# Reading the interface between a minibinder and an mRNA interferase

The binder covers a patch of an mRNA interferase from Selenomonadaceae made up of strand residues, neighboring loops and the end of the C-terminal helix. It is a 64-residue minibinder that lays two helices across this surface. All structures and effects on binding described here come from computation, and none has been measured.

Target sequence: MKQGDIILVNFNPVSGHEQGNFRPALIIDRDDVPLPSNLHIVIPITTKTKNYPLELPLPKTMKTKGFALPFQIRVLDVISRKASVVEHAPKDFVEQCCNITSQLIKA

Starting binder: MSLAEIERLINSAARQFNRYSGIFQRELARGGSSRAIERAARGARNQARLVREQSRLWNEKKAM

Co-folded model of the target and the binder:
């Protein structure tokens, strides 16, 4: 799994239900600085707009539909959450997401 | 510190980052005070810094 991959990942594996809560997410962490424990930094993708600030529509050319939510950024063990790669996002979209998330975490 | 100890610190910081990020989202969604929003954002930034710093150390030590 690498930066720009769109994964289907279980966001709530401890809900007590076998089916979980599998949702699409964008991997945004750098490939040249790997994290331990199968950790990846991800941004959730949703089809339900709530007019959150900085919702980013996915490019129309993608099979995955919806909006990336940069301010809902998470650090997840994607293997324990049974992630699977379903698509790869264009580089310019990934850069846009990274720029917005850096504004949240910039020291 | 061992690689395993550094890894445990990174995982702990990752969990705390997710916690503060969740608070930040909830405060934005409910129109929380600017103080509450900034407090959550500051917590997330501090944990992200720990993840970054400890991950650099982890990769350096792994390469030795």

Each mutant is built on the baseline, the best design so far, and compared with it.

## 1. Asn18Asp

Binder Asn18, in helix 1, lies against target Arg74 and hydrogen-bonds to the backbone of target Val75. Asn18Asp is predicted to make the binder far inferior to the baseline. The mutant has no reliable placement on the target. Aspartate keeps the shape but lacks the amide NH2, which suggests that this position must donate a hydrogen bond.

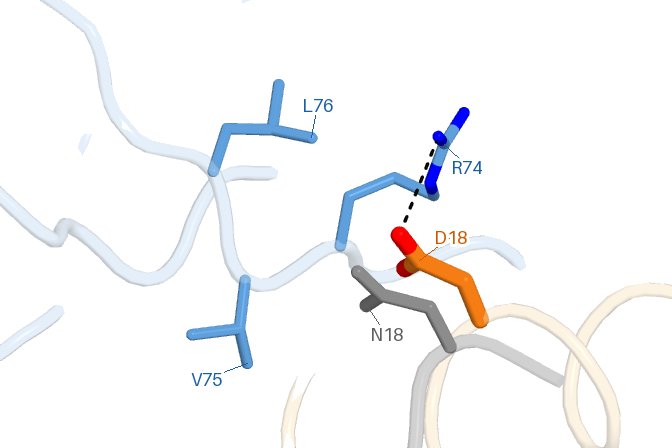
Asn18Asp beside target Arg74, Val75 and Leu76, with the old side chain gray, the new one orange and target residues blue. Only one of the repeated predictions is pictured each time, with dashes for its possible hydrogen bonds; the text follows the consensus of the predictions, so the two can differ.

## 2. Glu7Ser and Asn18Leu

Binder Glu7 touches target Pro36 and hydrogen-bonds to target Ser37, while Asn18 bonds to target Val75. In the modelled complex, the Glu7Ser and Asn18Leu mutant binds much less favorably than the baseline. Its position is uncertain. Leucine cannot make the backbone bond, although either edit could be responsible.

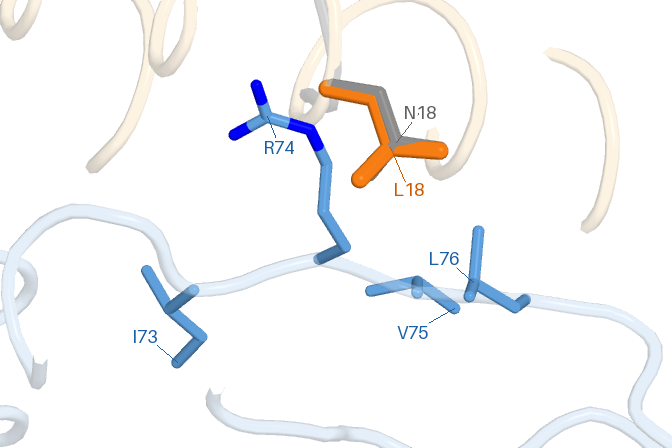
Asn18Leu, overlaid on the earlier design's pose, near target Arg74 and Val75.

## 3. Arg45Glu

Binder Arg45, in helix 2, rests against target Leu104, Ile105 and Lys106. The predicted outcome for Arg45Glu is a large loss against the baseline. No dependable complex emerges. Glutamate is shorter and oppositely charged, so it probably cannot cover this patch as arginine does.

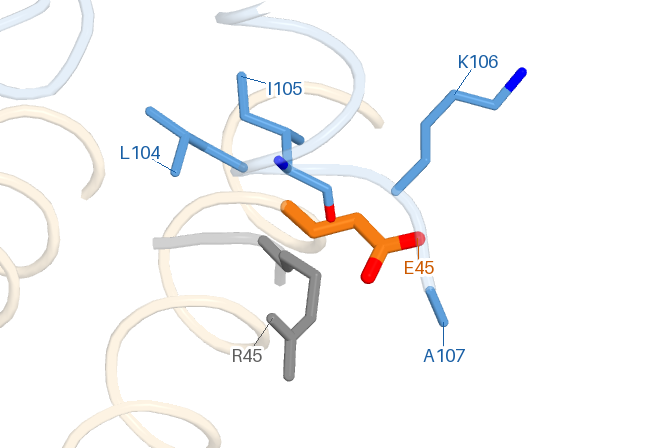
Arg45Glu beside target Leu104, Ile105, Lys106 and Ala107.

## 4. Glu7Phe and Arg49Gly

Binder Glu7 meets target Pro36 and Ser37, whereas Arg49 only grazes target Ala107. Together, Glu7Phe and Arg49Gly leave the computed hold on the target far looser. The new contacts cannot be assigned. Phenylalanine forfeits a hydrogen bond and glycine may destabilize helix 2, but their effects are not separated.

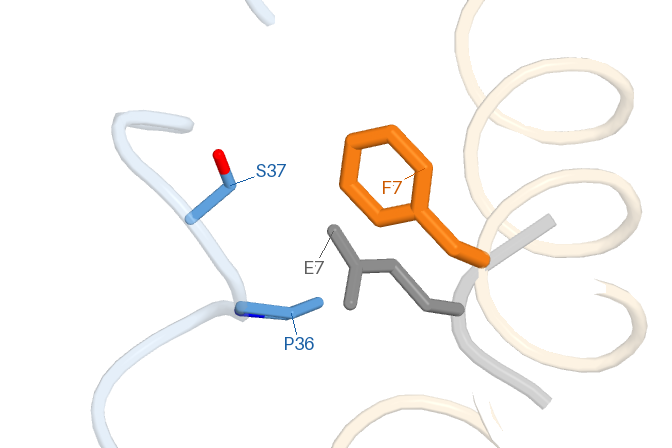
Glu7Phe near target Pro36 and Ser37.

## 5. Asn18Trp

Asn18Trp puts a large ring where the binder's amide meets target Arg74 and Val75. The edit sharply reduces predicted binding. The binder finds no clear seat, plausibly because tryptophan is too bulky to reproduce the close approach to the target backbone.

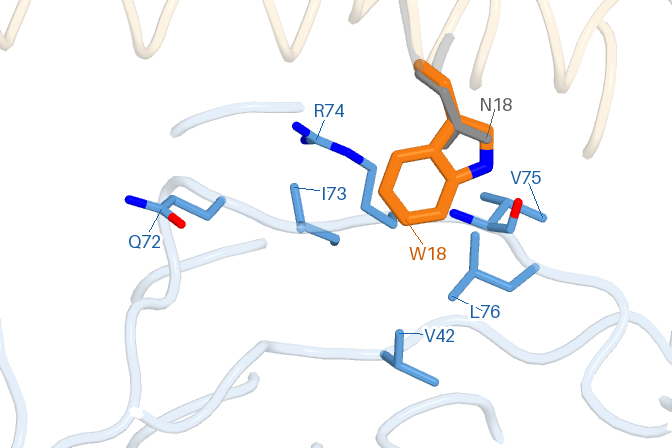
Asn18Trp, overlaid on the earlier design's pose, with target Val42 and Gln72 through Leu76.

## 6. Arg45Asn

Arg45Asn places a short, neutral side chain where binder Arg45 spans target Leu104 to Lys106. This mutant is expected to bind much worse. Its docking is unresolved. Since both a neutral and an acidic replacement fare badly, the likely cause is the loss of arginine's reach or positive charge.

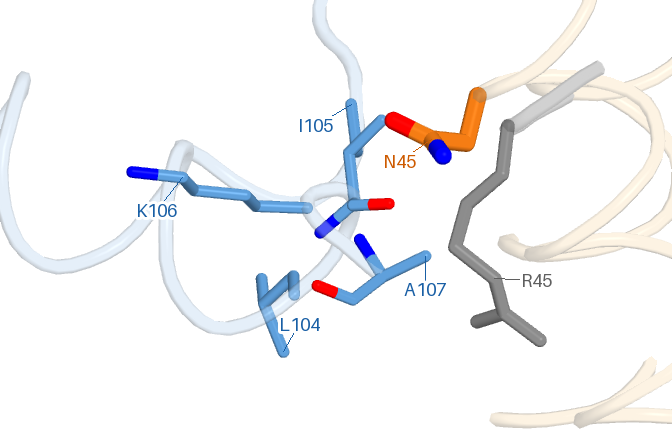
Arg45Asn beside target Leu104 through Ala107.

## 7. Ser21Val

Binder Ser21, in helix 1, hydrogen-bonds to target Arg74 and the backbone of target Ile73. Ser21Val is predicted to make the binder far superior, and the mutant becomes the baseline.

Val21 nestles against target Gln72 and Ile73. Elsewhere, binder Gln25 gains a hydrogen bond to the backbone of target Phe71, and binder Arg56 comes near the like-charged target Arg30. Nonpolar packing seems worth more here than serine's hydrogen bonds, which may do little more than replace bonds to water.

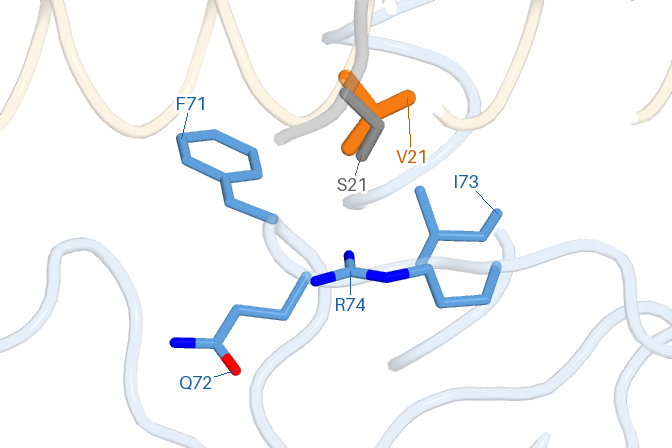
Ser21Val beside target Phe71, Gln72, Ile73 and Arg74.

## 8. Gln54Tyr

Binder Gln54, in helix 2, has no lasting contact with the target. In the modelled complex, the Gln54Tyr mutant binds much less favorably than the baseline. It cannot be placed with confidence, and the contacts do not explain why.

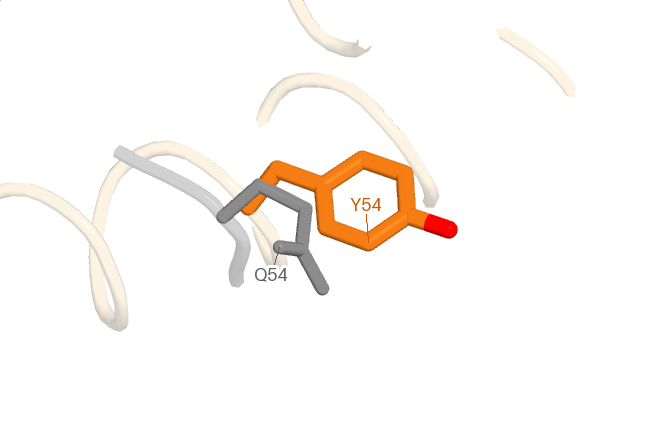
Gln54Tyr, with no target residue close enough to be drawn.

## 9. Ile10Ala

Binder Ile10, in helix 1, leans on target Pro36. The computed outcome for Ile10Ala is a gain, and the edit joins Ser21Val in the baseline.

Ala10 still touches Pro36. Binder Asn11 and Ala14 now reach target Leu39, and binder Ser55 hydrogen-bonds to the backbone of target Pro34. In exchange, binder Glu7 and Asn11 lose their bonds to target Ser37, and Glu7 loses its packing with Pro36. The smaller side chain may let the helices settle differently around this loop.

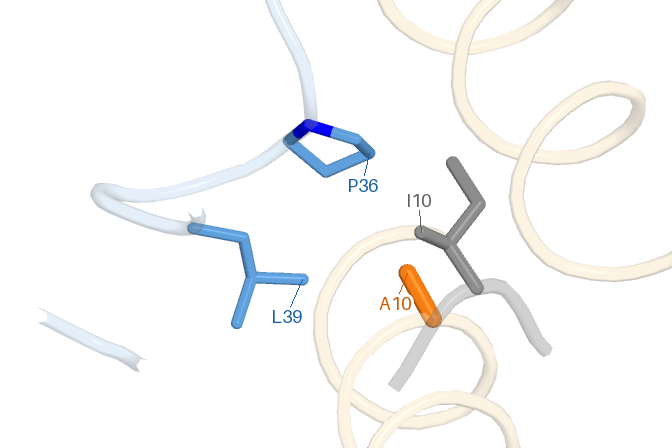
Ile10Ala near target Pro36 and Leu39.

## 10. Asn18Ser

Asn18Ser shortens the binder side chain that contacts target Arg74 and Val75 while keeping it polar. The edit leaves the predicted hold far looser than the baseline's. No trustworthy arrangement results. As with aspartate, leucine and tryptophan, serine probably cannot present a donor at the distance and angle that asparagine does.

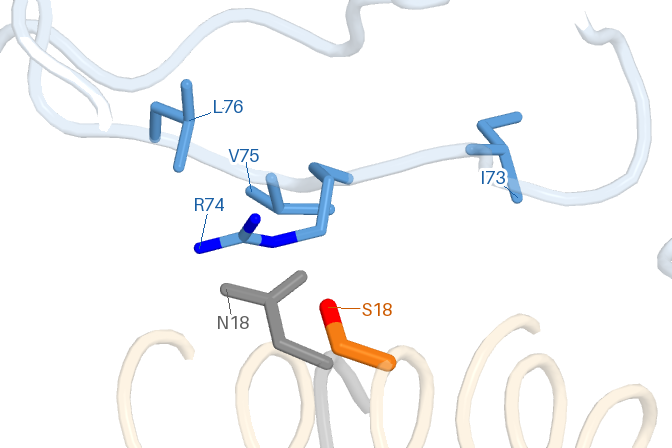
Asn18Ser beside target Ile73 through Leu76.

## 11. Asn18Leu and Gln25Ala

Binder Asn18 bonds to target Val75, and Gln25, two turns along helix 1, touches target Gln72. Combining Asn18Leu with Gln25Ala greatly reduces modelled binding. The interface is poorly defined. Losing Asn18 could be enough to account for this, so the cost of Gln25Ala remains unknown.

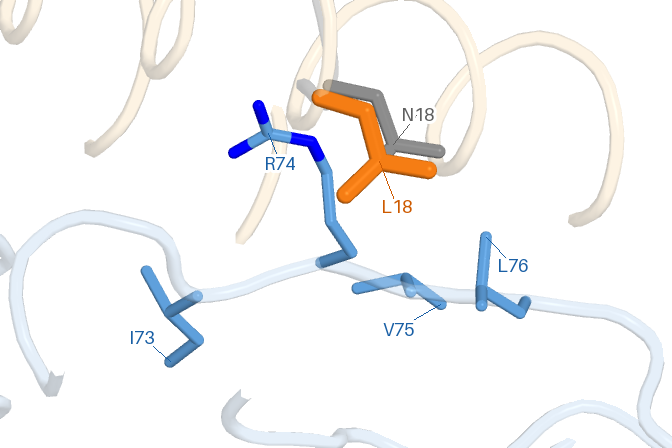
Asn18Leu, overlaid on the earlier design's pose, beside target Ile73 through Leu76.

## 12. Ala10Tyr and Ser55Ala

Binder Ala10 touches target Pro36, while Ser55 contacts target Leu35 and Pro36 and bonds to the Pro34 backbone. The mutant with Ala10Tyr and Ser55Ala is expected to bind much worse. It adopts no convincing orientation. Tyrosine may crowd the loop, consistent with alanine outperforming isoleucine, but the loss of serine's hydroxyl could matter as much.

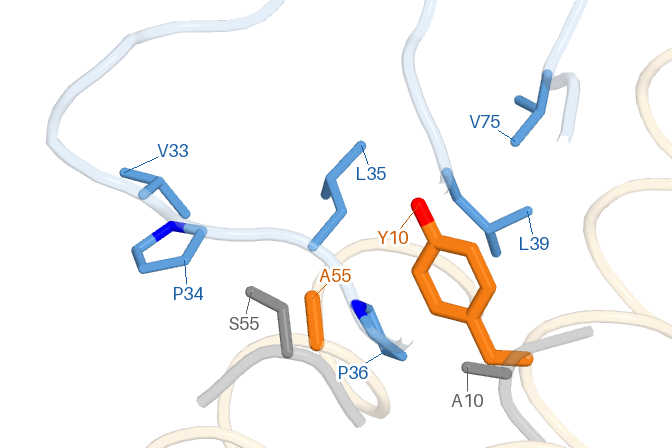
Ala10Tyr and Ser55Ala around target Val33 through Pro36, Leu39 and Val75.

## 13. Arg52Asp

Binder Arg52, in helix 2, makes no persistent target contact. Arg52Asp is predicted to make the binder far inferior to the baseline. Asp52 makes no stable contact either, and binder Asn11 loses touch with target Leu39. That hardly explains so large a drop, though repulsion from the target's C-terminal carboxylate or aspartate's poor helix propensity might contribute.

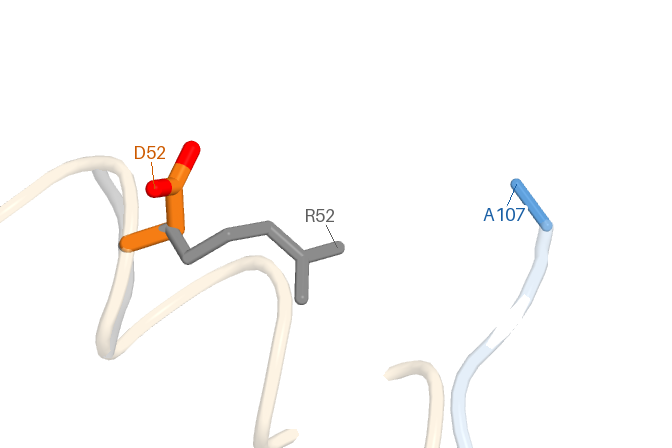
Arg52Asp near target Ala107.

## 14. Glu7Lys

In the baseline, binder Glu7 only brushes target Pro36 and Ser37. In the modelled complex, the Glu7Lys mutant binds much less favorably. Its placement is unreliable. Charge reversal may be involved, but such faint contacts offer no clear explanation.

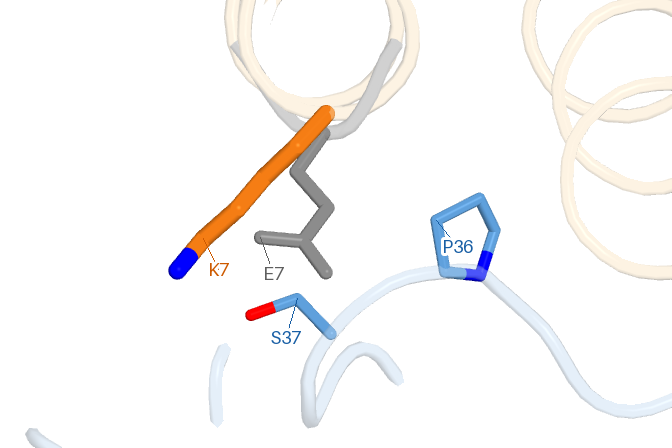
Glu7Lys near target Pro36 and Ser37.

## 15. Val21Ala and Phe24Tyr

Binder Val21 sits against target Gln72 and Ile73, and Phe24 against target Phe71 and Leu104. The predicted outcome for Val21Ala with Phe24Tyr is a large loss.

Ala21 only skims target Ile73 and Arg74, and Tyr24 keeps Leu104 but loses Phe71, although binder Glu7 gains contact with target Ser37. Thinner nonpolar packing is the likely cause, and neither edit can be blamed alone.

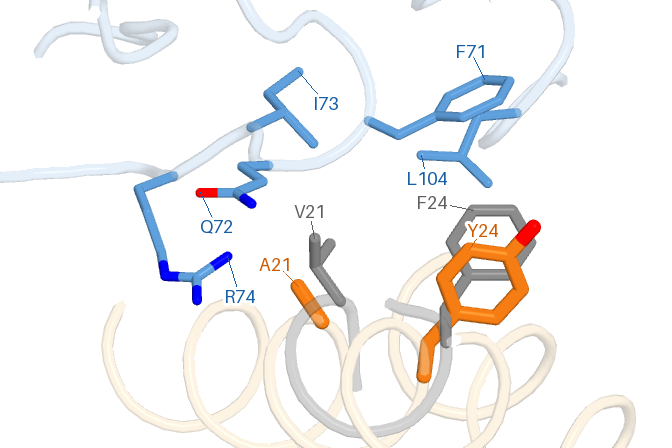
Val21Ala and Phe24Tyr beside target Phe71 through Arg74 and Leu104.

## 16. Asn11Gln and Val21Ile

Binder Asn11 touches target Leu39, and Val21 touches target Gln72 and Ile73. Asn11Gln and Val21Ile together leave the computed hold tighter, and both enter the baseline.

Gln11 keeps Leu39 and adds a hydrogen bond to target Asp77, while Ile21 keeps valine's partners. Each side chain gains one carbon, which may give glutamine more reach and isoleucine fuller packing. The credit belongs to the pair.

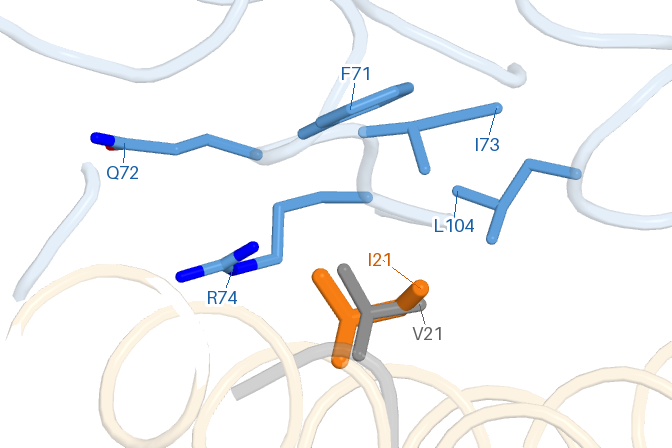
Val21Ile beside target Phe71 through Arg74 and Leu104.

## What this target wants from a binder

The best design is mutant 16, which carries Ile10Ala, Asn11Gln and Ser21Ile relative to the start. It is predicted to bind far better than the starting binder, with a confidently modelled interface.

Final binder: MSLAEIERLAQSAARQFNRYIGIFQRELARGGSSRAIERAARGARNQARLVREQSRLWNEKKAM

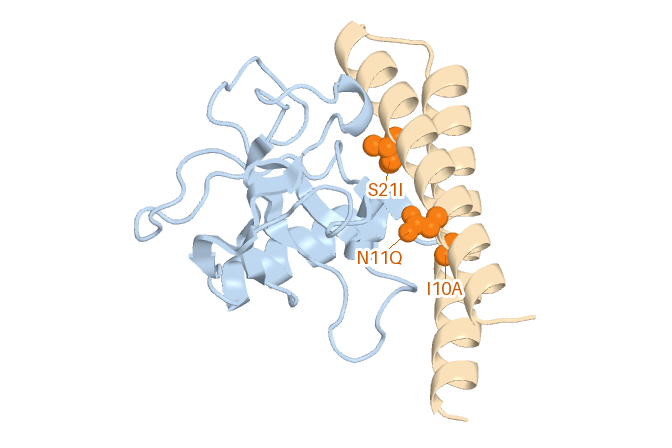
The final complex, with the target pale blue, the binder pale orange and side chains that differ from the start as orange spheres.

The predictions favor a precise polar contact surrounded by nonpolar packing. Binder Asn18 bonds to the backbone of target Val75, and every mutant that replaces it fares far worse. Around it, binder Ala14, Phe17, Phe24 and Leu28 cover target Leu39, Phe71, Ile73, Val75, Leu104 and Ile105, though none of these binder positions is tested alone. Position 21 favors a branched nonpolar side chain, valine or isoleucine.

At the target's Pro34 to Pro36 loop, the favored design has a small residue at binder position 10, backbone hydrogen bonds from Ser55 and Asn59, and packing from Trp58. Nearby, binder Gln11 reaches target Asp77. At the target's C-terminal end, the predictions favor the long, positive side chain of binder Arg45.

They argue against shortening Arg45, reversing the charge of binder Glu7 or Arg52, and placing tyrosine at position 54. The last three positions make little or no direct contact, so a residue without a visible partner should not be assumed free to change.